User: The target is a bacterial polymerase beta nucleotidyltransferase domain-containing protein, possibly just one domain of it: MTAKAYRLEPSLIDAIMRVLAADPRVVFAYLYGSMQTEGHGRDVDIAVYPVDHVDGNLVALDLKIALYHETGMPADVFDVRPIREVLASGDIFGLLYLKKVLEGGRLLVDKDPEVLAAFLERYGFRYRECAGMIQEVLA

The starting design is an 84-residue minibinder: MKKITKKVNPEELEKLVKILRKNALISEEVIEELKEGAKKGEVTVRATKMKKGVVSTYRVGKNSYSTLLFLDPEETEEYFKILQ

In silico complex, binder last:
């Protein structure tokens, strides 16, 4: 199966932002991965922070479908991941994942700056606690 | 909660970049985009004082990047002074 590559055109960014903005369950979201860092790729990686008390996986599925309808790109091109719970586990692989999202990722929507700020503060402290271990894993 | 927003020039951005490289988790690719944007007058910085540091959002054109800076109180004051 030959994988199709997509380019990050302004119309694609605008469509993604519209879908994320329209969903009331989305608090903030990031574009990351090769689409963000290189402007092209086979996948569109989106990290989504949902409101509390919703099924984040259902939100992700609904967003992939809405993105298909908005863009015409197949839903499975969009890799949408809920990130509300990633810090709760204390898992170093979750910290490595969020490092990828936050270090070079583009903030697509921010509906509640205080929630975003609190999340970044929690991530930063967890990162500092684990920094030696993170650097050894990446080395 | 202290908050400030400012459009920054290249000289101000160079001062901010020194602080970012030392105290924040941010890629060199993002830093280079910010430096190029500041030459065009396209960089706006929002800073929010937190309990132990500063959360800062850098907007360059239509792109936004947020990071936590691990700053003590003196470094925090210096950071906000650049943004006055």
């Amino acid at each position: 199966m030959t994988a199709k590559a997509y380019r990050l055109e302004p119309s694609l960014i605008d469509a993604i932002m519209r879908v994320l903005a329209a969903d009331p369950r989305v608090v903030f979201a990031y574009l990351y991965g090769s689409m963000q860092t290189e402007g092209h790729g086979r996948d569109v990686d989106i990290a989504v922070y949902p409101v509390d008390h919703v099924d984040g996986n259902l939100v992700a599925l609904d967003l992939k479908i809405a993105l298909y309808h908005e863009t015409g790109m197949p839903a499975d091109v969009f890799d949408v991941r809920p990130i509300r719970e990633v810090l709760a586990s204390g898992d170093i692989f979750g910290l490595l994942y969020l490092k990828k999202v936050l270090e070079g990722g583009r903030l697509l929507v921010d509906k509640d700056p205080e929630v975003l700020a609190a999340f970044l503060e929690r991530y930063g402290f967890r990162y500092r606690e684990c920094a030696g271990m993170i650097q050894e894993v990446l080395a | 909660m202290k908050k400030i927003t400012k459009k920054v020039n290249p000289e101000e951005l160079e001062k901010l970049v020194k602080i970012l490289r030392k105290n924040a988790l941010i890629s060199e690719e993002v830093i280079e985009e910010l430096k190029e944007g500041a030459k065009k007058g396209e960089v706006t910085v929002r800073a929010t004082k937190m309990k132990k540091g500063v959360v800062s959002t850098y907007r360059v054109g239509k792109n936004s990047y947020s990071t936590l800076l691990f700053l003590d109180p003196e470094e925090t004051e210096e950071y906000f002074k650049i943004l006055q």

How does it sit on the target?

Expert: All structures and binding effects here are computed, not measured. The binder's fourth strand runs alongside a target strand, with binder Ser64 hydrogen bonded backbone to backbone with target Leu107. Binder Met50, Val55, Leu68 and Phe70 cover a target helix, touching it from Ala117 to Arg128. Nearby, binder Ser27 forms a backbone hydrogen bond with target Glu103, and binder Arg46 makes a salt bridge with target Asp110.

User: Is the Met50Arg variant predicted to bind less or more avidly than the starting design?

Expert: More avidly, so it becomes the running best. Met50, on the binder's second strand, lies against target Ala117 and Glu121. Arginine keeps those contacts and adds salt bridges to target Glu114 and Glu121. A long side chain with a positive tip probably suits this acidic face of the helix.

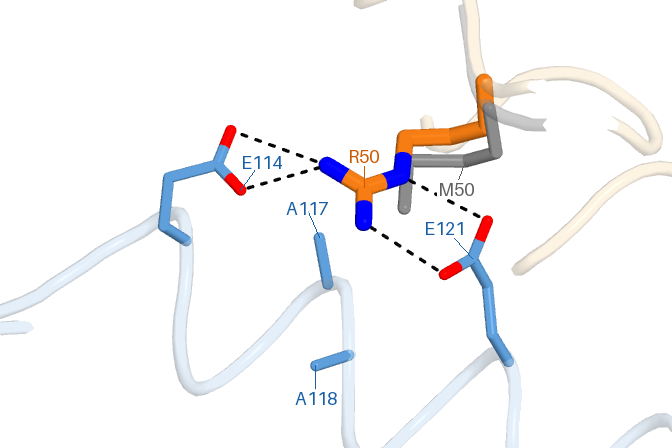
Met50Arg near target Glu114, Ala117 and Glu121, with the old side chain gray, the new one orange and target residues blue. Each close-up shows one of several predicted models, with close polar atoms joined by dashes; the description keeps to bonds found in a majority of the models.

User: Thr57Val/Ser64Ala: keep or toss, going by predicted binding?

Expert: Keep; predicted binding improves greatly, and both swaps join the running best. Thr57, on the binder's third strand, has no steady target contact, whereas valine reaches target Leu107. Ala64 retains serine's contact and backbone bond with that leucine. Elsewhere, binder Ser66 gains a hydrogen bond to target Tyr30 and binder Lys51 a backbone bond to target Glu121, while binder Tyr65 loses its bond to target Gln36. Removing hydroxyls beside a leucine plausibly improves the nonpolar fit, but neither swap can be credited alone.

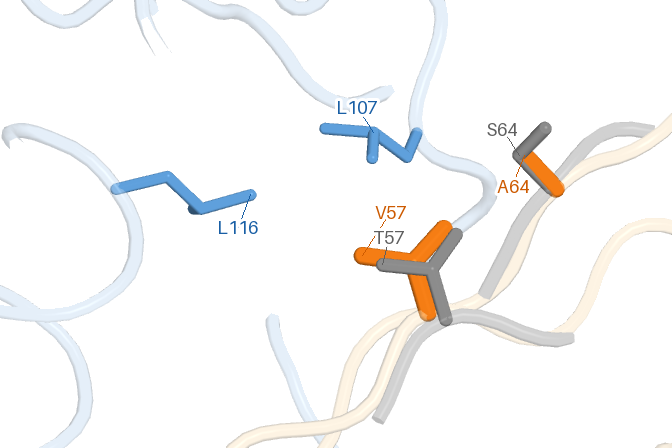
Thr57Val/Ser64Ala beside target Leu107 and Leu116.

User: Is modelled binding worse or better with Phe70Pro?

Expert: Worse, so the binder keeps Phe70. Its ring, on the fourth strand, rests against target Gly124 and Arg128, while proline only grazes Arg128. Farther off, binder Ser27 loses its hold on target Glu103, and binder Leu25 leaves target Lys99. Losing the ring may leave this end of the helix poorly covered when nothing else compensates.

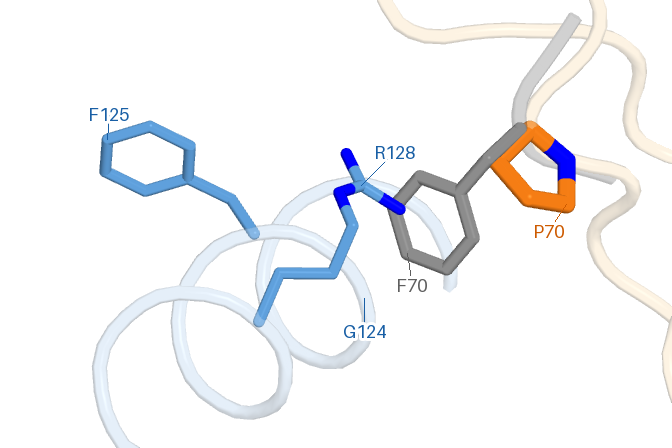
Phe70Pro with target Gly124, Phe125 and Arg128.

User: Should Ser66Ile bind less or more avidly than the running best?

Expert: Far less avidly, by prediction, and it is dropped. Ser66, on the binder's fourth strand, touches target Tyr30 and hydrogen bonds to it. With isoleucine, the binder has no reliable placement, so new contacts cannot be read. A branched, nonpolar side chain cannot make that bond and may be too large for the space.

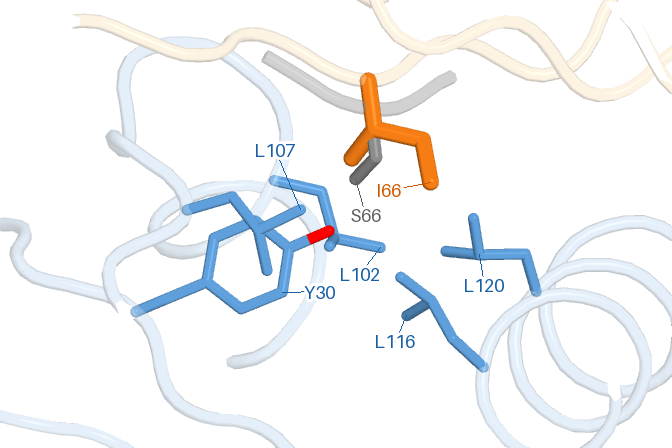
Ser66Ile among target Tyr30, Leu102, Leu107, Leu116 and Leu120.

User: Lys52Arg: keep or toss?

Expert: Either; predicted binding is about the same, and the running best retains lysine. In this binder loop, both residues lean on target Phe125 and bond to target Glu121 through their backbone. These long, positive side chains appear interchangeable here.

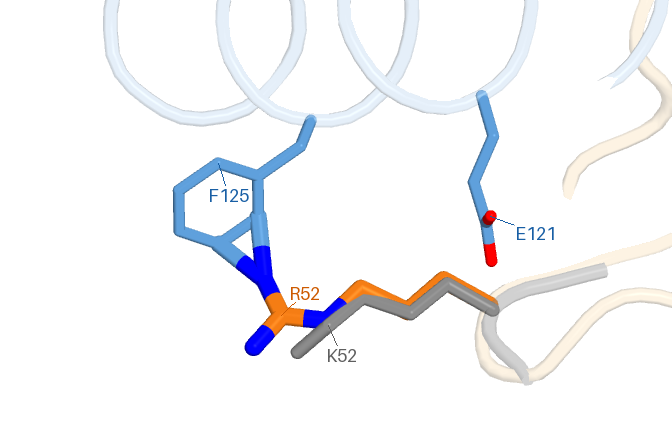
Lys52Arg next to target Glu121 and Phe125.

User: Is predicted binding worse or better with Lys3Asn/Val30His/Arg50Tyr?

Expert: Much worse, and none is carried forward. On the binder's first strand, Asn3 loses lysine's salt bridge to target Glu114. Tyr50 lies over target Ala117, Ala118 and Glu121 but gives up arginine's salt bridges. His30, in the binder's second helix, still touches target Gly104 and adds a hydrogen bond to target Gln36. Stripping positive charge from beside the glutamates is a likely cost, though the swaps cannot be separated.

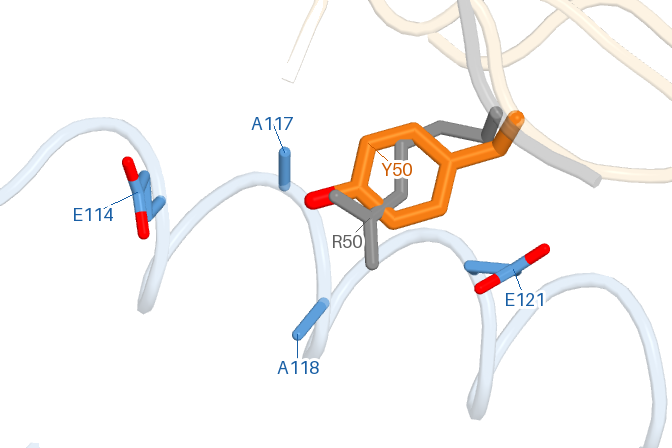
Arg50Tyr against target Glu114, Ala117, Ala118 and Glu121.

User: Would Lys52Arg/Leu68Phe bind less or more avidly than the running best?

Expert: About equally avidly in the prediction, so neither is adopted. Phe68, on the binder's fourth strand, meets target Leu120, Glu121 and Gly124, just as leucine does. Arg52 stays on target Phe125 but loses the backbone bond to Glu121. Binder Phe70 gains contact with Phe125, while binder Lys62 loses a salt bridge to target Asp14. These shifts may offset one another.

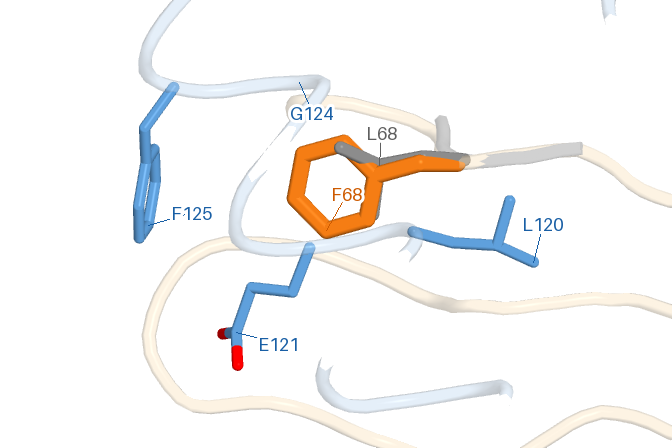
Leu68Phe over target Leu120, Glu121, Gly124 and Phe125.

User: Leu68Phe alone: keep or toss?

Expert: Either; computed binding hardly moves, and Leu68 stays. The ring covers the same target residues as leucine, and binder Phe70 again picks up target Phe125. There seems to be room for a larger hydrophobic side chain, but no reward for it.

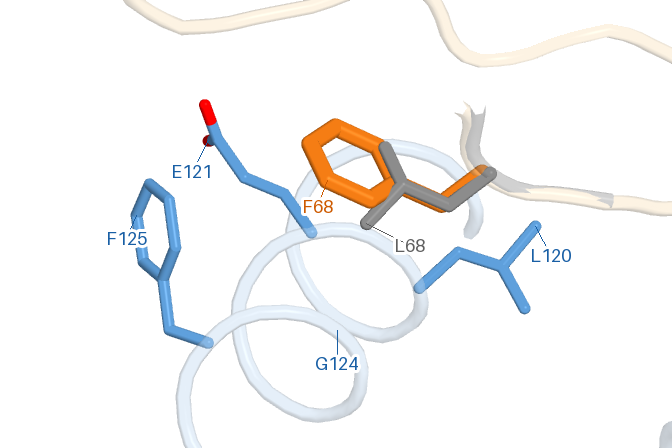
Leu68Phe with target Leu120, Glu121, Gly124 and Phe125.

User: Is binding expected to be worse or better with Leu68Phe/Phe70Pro?

Expert: Neither; it is predicted to be about unchanged, and the running best stands. Phe68 keeps leucine's contacts. Pro70 gives up target Gly124 but now sits against target Arg128, with a backbone hydrogen bond to it. Proline alone does worse, so the ring at binder position 68 appears to compensate, perhaps by changing how the strand settles. A swap's effect can depend on its neighbors.

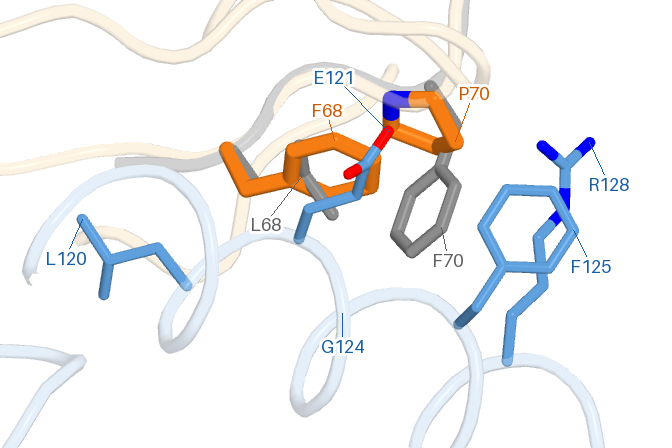
Leu68Phe/Phe70Pro along target Leu120, Glu121, Gly124, Phe125 and Arg128.

User: Is Phe70Trp predicted to bind less or more avidly than the running best?

Expert: About equally avidly, so Phe70 remains. Tryptophan rests on the same target residues, Gly124 and Arg128. Glycine's lack of a side chain probably leaves room for either ring, and the larger one finds no new partner.

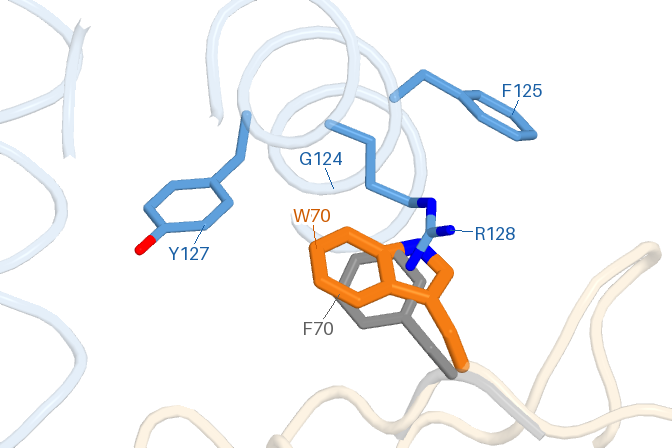
Phe70Trp near target Gly124, Phe125, Tyr127 and Arg128.

User: Ile26Val: keep or toss?

Expert: Either; modelled binding is essentially unaffected, and isoleucine stays. Both versions of this binder loop residue only brush target Glu103, so trimming one carbon probably removes little from the interface.

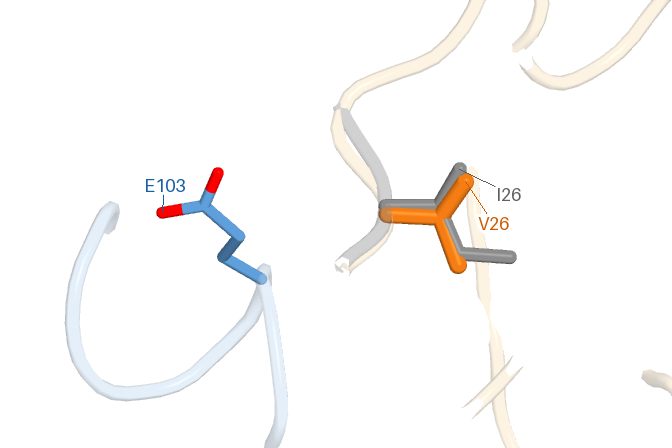
Ile26Val beside target Glu103.

User: Is computed binding worse or better with Lys3Arg/Val57Ala/Phe70Gln?

Expert: Far worse, and the set is discarded. Despite its charge, Arg3 does not keep the salt bridge to target Glu114, and Ala57 no longer reaches target Leu107. Gln70 touches target Gly124, Phe125 and Arg128 and hydrogen bonds to the arginine. The bonds from binder Ser66 to target Tyr30 and binder Lys51 to target Glu121 disappear. Both arrive with Thr57Val/Ser64Ala, which hints that Val57 helps seat the sheet, though this trial does not isolate it.

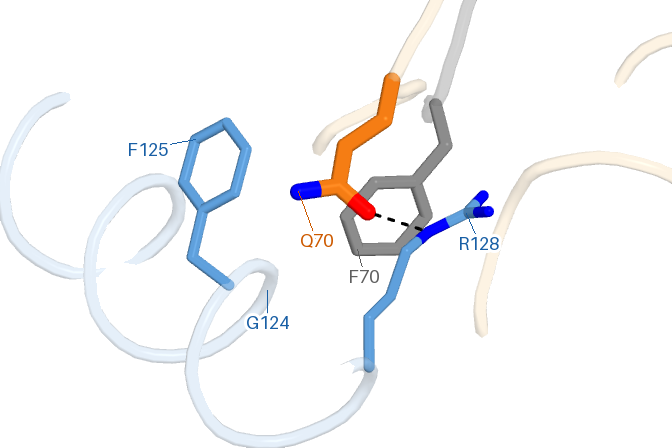
Phe70Gln with target Gly124, Phe125 and Arg128.

User: Should Ile26Lys/Val57Ile/Ala64Met bind less or more avidly than the running best?

Expert: Much less avidly, according to the prediction, so all are left behind. Ile57 and Met64 preserve the contacts with target Leu107, including the backbone bond, and Lys26 only skims target Leu102 and Glu103. However, binder Leu25 loses target Lys99 and Tyr123, and binder Ser27 loses its backbone bond to Glu103. Extra bulk around Leu107 might shift the binder, or the lysine might disturb its own loop; the contacts do not settle which.

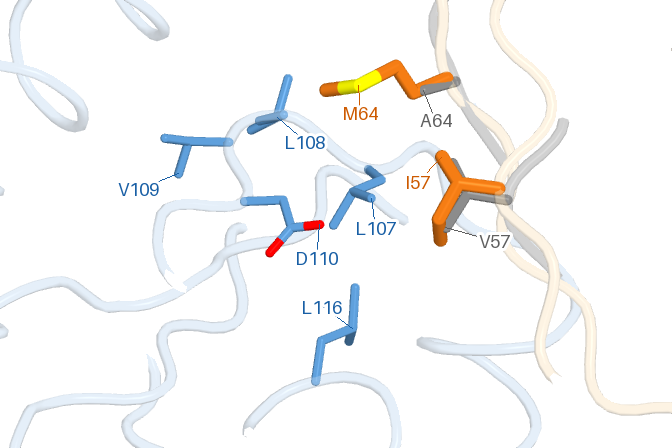
Val57Ile/Ala64Met near target Leu107, Val109 and Leu116.

User: Val30Leu: keep or toss?

Expert: Toss; predicted binding worsens. The binder's Val30 sits snugly against target Gly104, while leucine makes only glancing contact with Glu103 and Gly104. Binder Leu25, Ser27 and Asn63 also lose contacts with the target. Compact valine seems to fit this loop better.

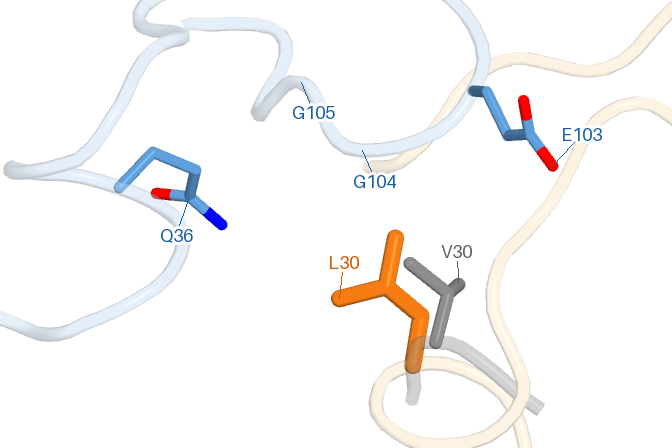
Val30Leu facing target Gln36, Glu103, Gly104 and Gly105.

User: Is modelled binding worse or better with Tyr65Ala?

Expert: Worse, so tyrosine stays. From the binder's fourth strand, its ring lies across target Gly105 and Arg106. Alanine scarcely reaches Gly105, and neighboring binder Ala64 no longer nestles against target Leu107. The ring probably both covers surface and steadies the paired strands.

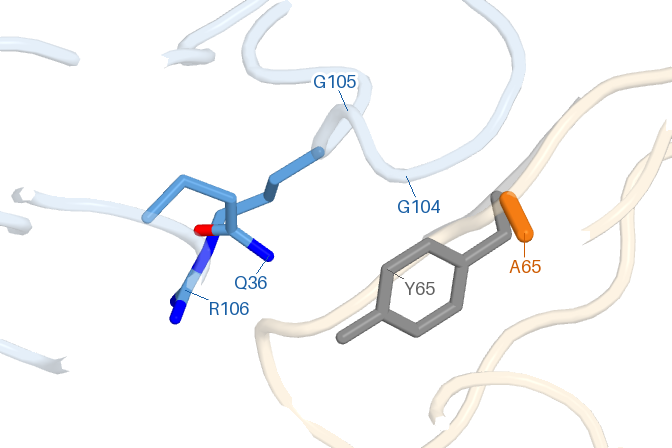
Tyr65Ala with target Gln36, Gly104, Gly105 and Arg106.

User: Would Glu29Tyr/Thr48Ile/Lys52Arg bind less or more avidly than the running best?

Expert: More avidly, as predicted, making it the new running best. Binder Glu29 and Thr48 have no steady target contacts. Tyr29, in the second helix, reaches target Thr37 and Gly104 and hydrogen bonds to the glycine's backbone. Ile48, on the second strand, meets target Pro113 and Ala117, a nonpolar patch. Arg52 stays on target Phe125 but loses its backbone bond to Glu121. Since Lys52Arg alone changes little, the gain probably comes from Tyr29, Ile48 or both.

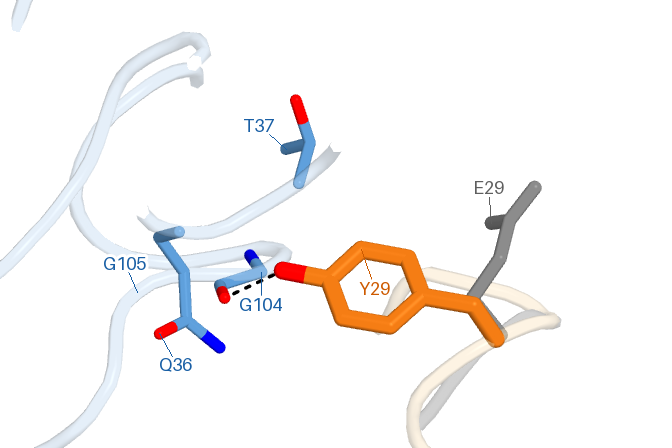
Glu29Tyr near target Gln36, Thr37, Gly104 and Gly105.

User: Ser27Lys/Tyr58Phe: keep or toss?

Expert: Either; predicted binding is about level, and neither is taken up. Lys27 keeps the backbone pairing with target Glu103, trades serine's side-chain hydrogen bond for a salt bridge to that glutamate, and touches target Gly104. The exchange may be roughly even. Position 58, on the binder's third strand, has no steady target contact with either ring.

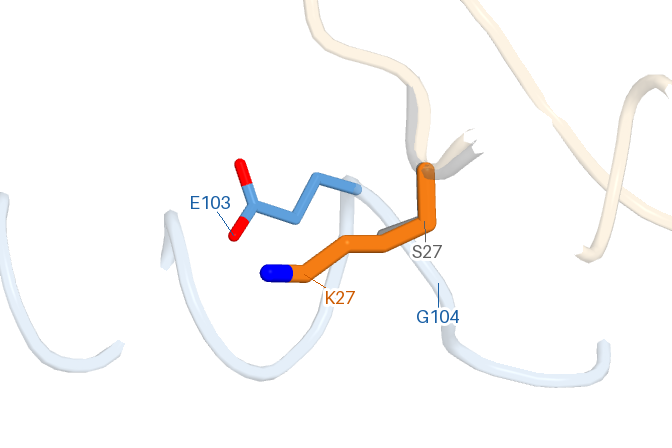
Ser27Lys beside target Glu103 and Gly104.

User: Which design comes out best overall?

Expert: The one carrying Glu29Tyr/Thr48Ile/Met50Arg/Lys52Arg/Thr57Val/Ser64Ala, which has a confidently modelled interface and is predicted to bind far better than the start: MKKITKKVNPEELEKLVKILRKNALISEYVIEELKEGAKKGEVTVRAIKRKRGVVSVYRVGKNAYSTLLFLDPEETEEYFKILQ

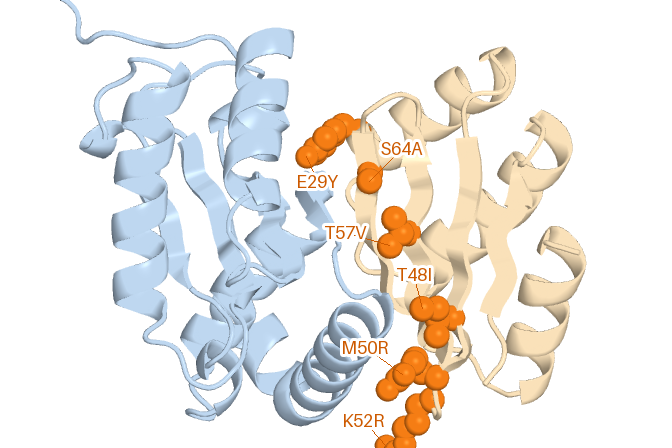
The whole final complex, with the target pale blue, the binder pale orange and side chains that differ from the start as orange spheres.

User: What does this target want from a binder?

Expert: The predictions favor a strand paired with target Leu107, with modest nonpolar side chains beside it: valine at binder position 57 and alanine at 64. Along that binder strand, they favor a ring at 65 over target Gly105 and Arg106, and a small hydrogen-bonding serine at 66 facing target Tyr30.

Against the target helix, they favor arginine at binder position 50 for target Glu114 and Glu121, leucine or phenylalanine at 68, and an aromatic ring at 70. Lysine and arginine serve equally at 52. Near target Gly104 they favor compact valine at binder position 30. Tyr29 and Ile48 extend the binder's coverage, though their benefit is seen only together.

The binder swaps to avoid, by these predictions, are isoleucine at 66, leucine at 30, alanine at 65, and proline at 70 without phenylalanine at 68. Removing the positive charges facing target Glu114 and resizing the side chains around target Leu107 also look risky, although that evidence comes from combined swaps.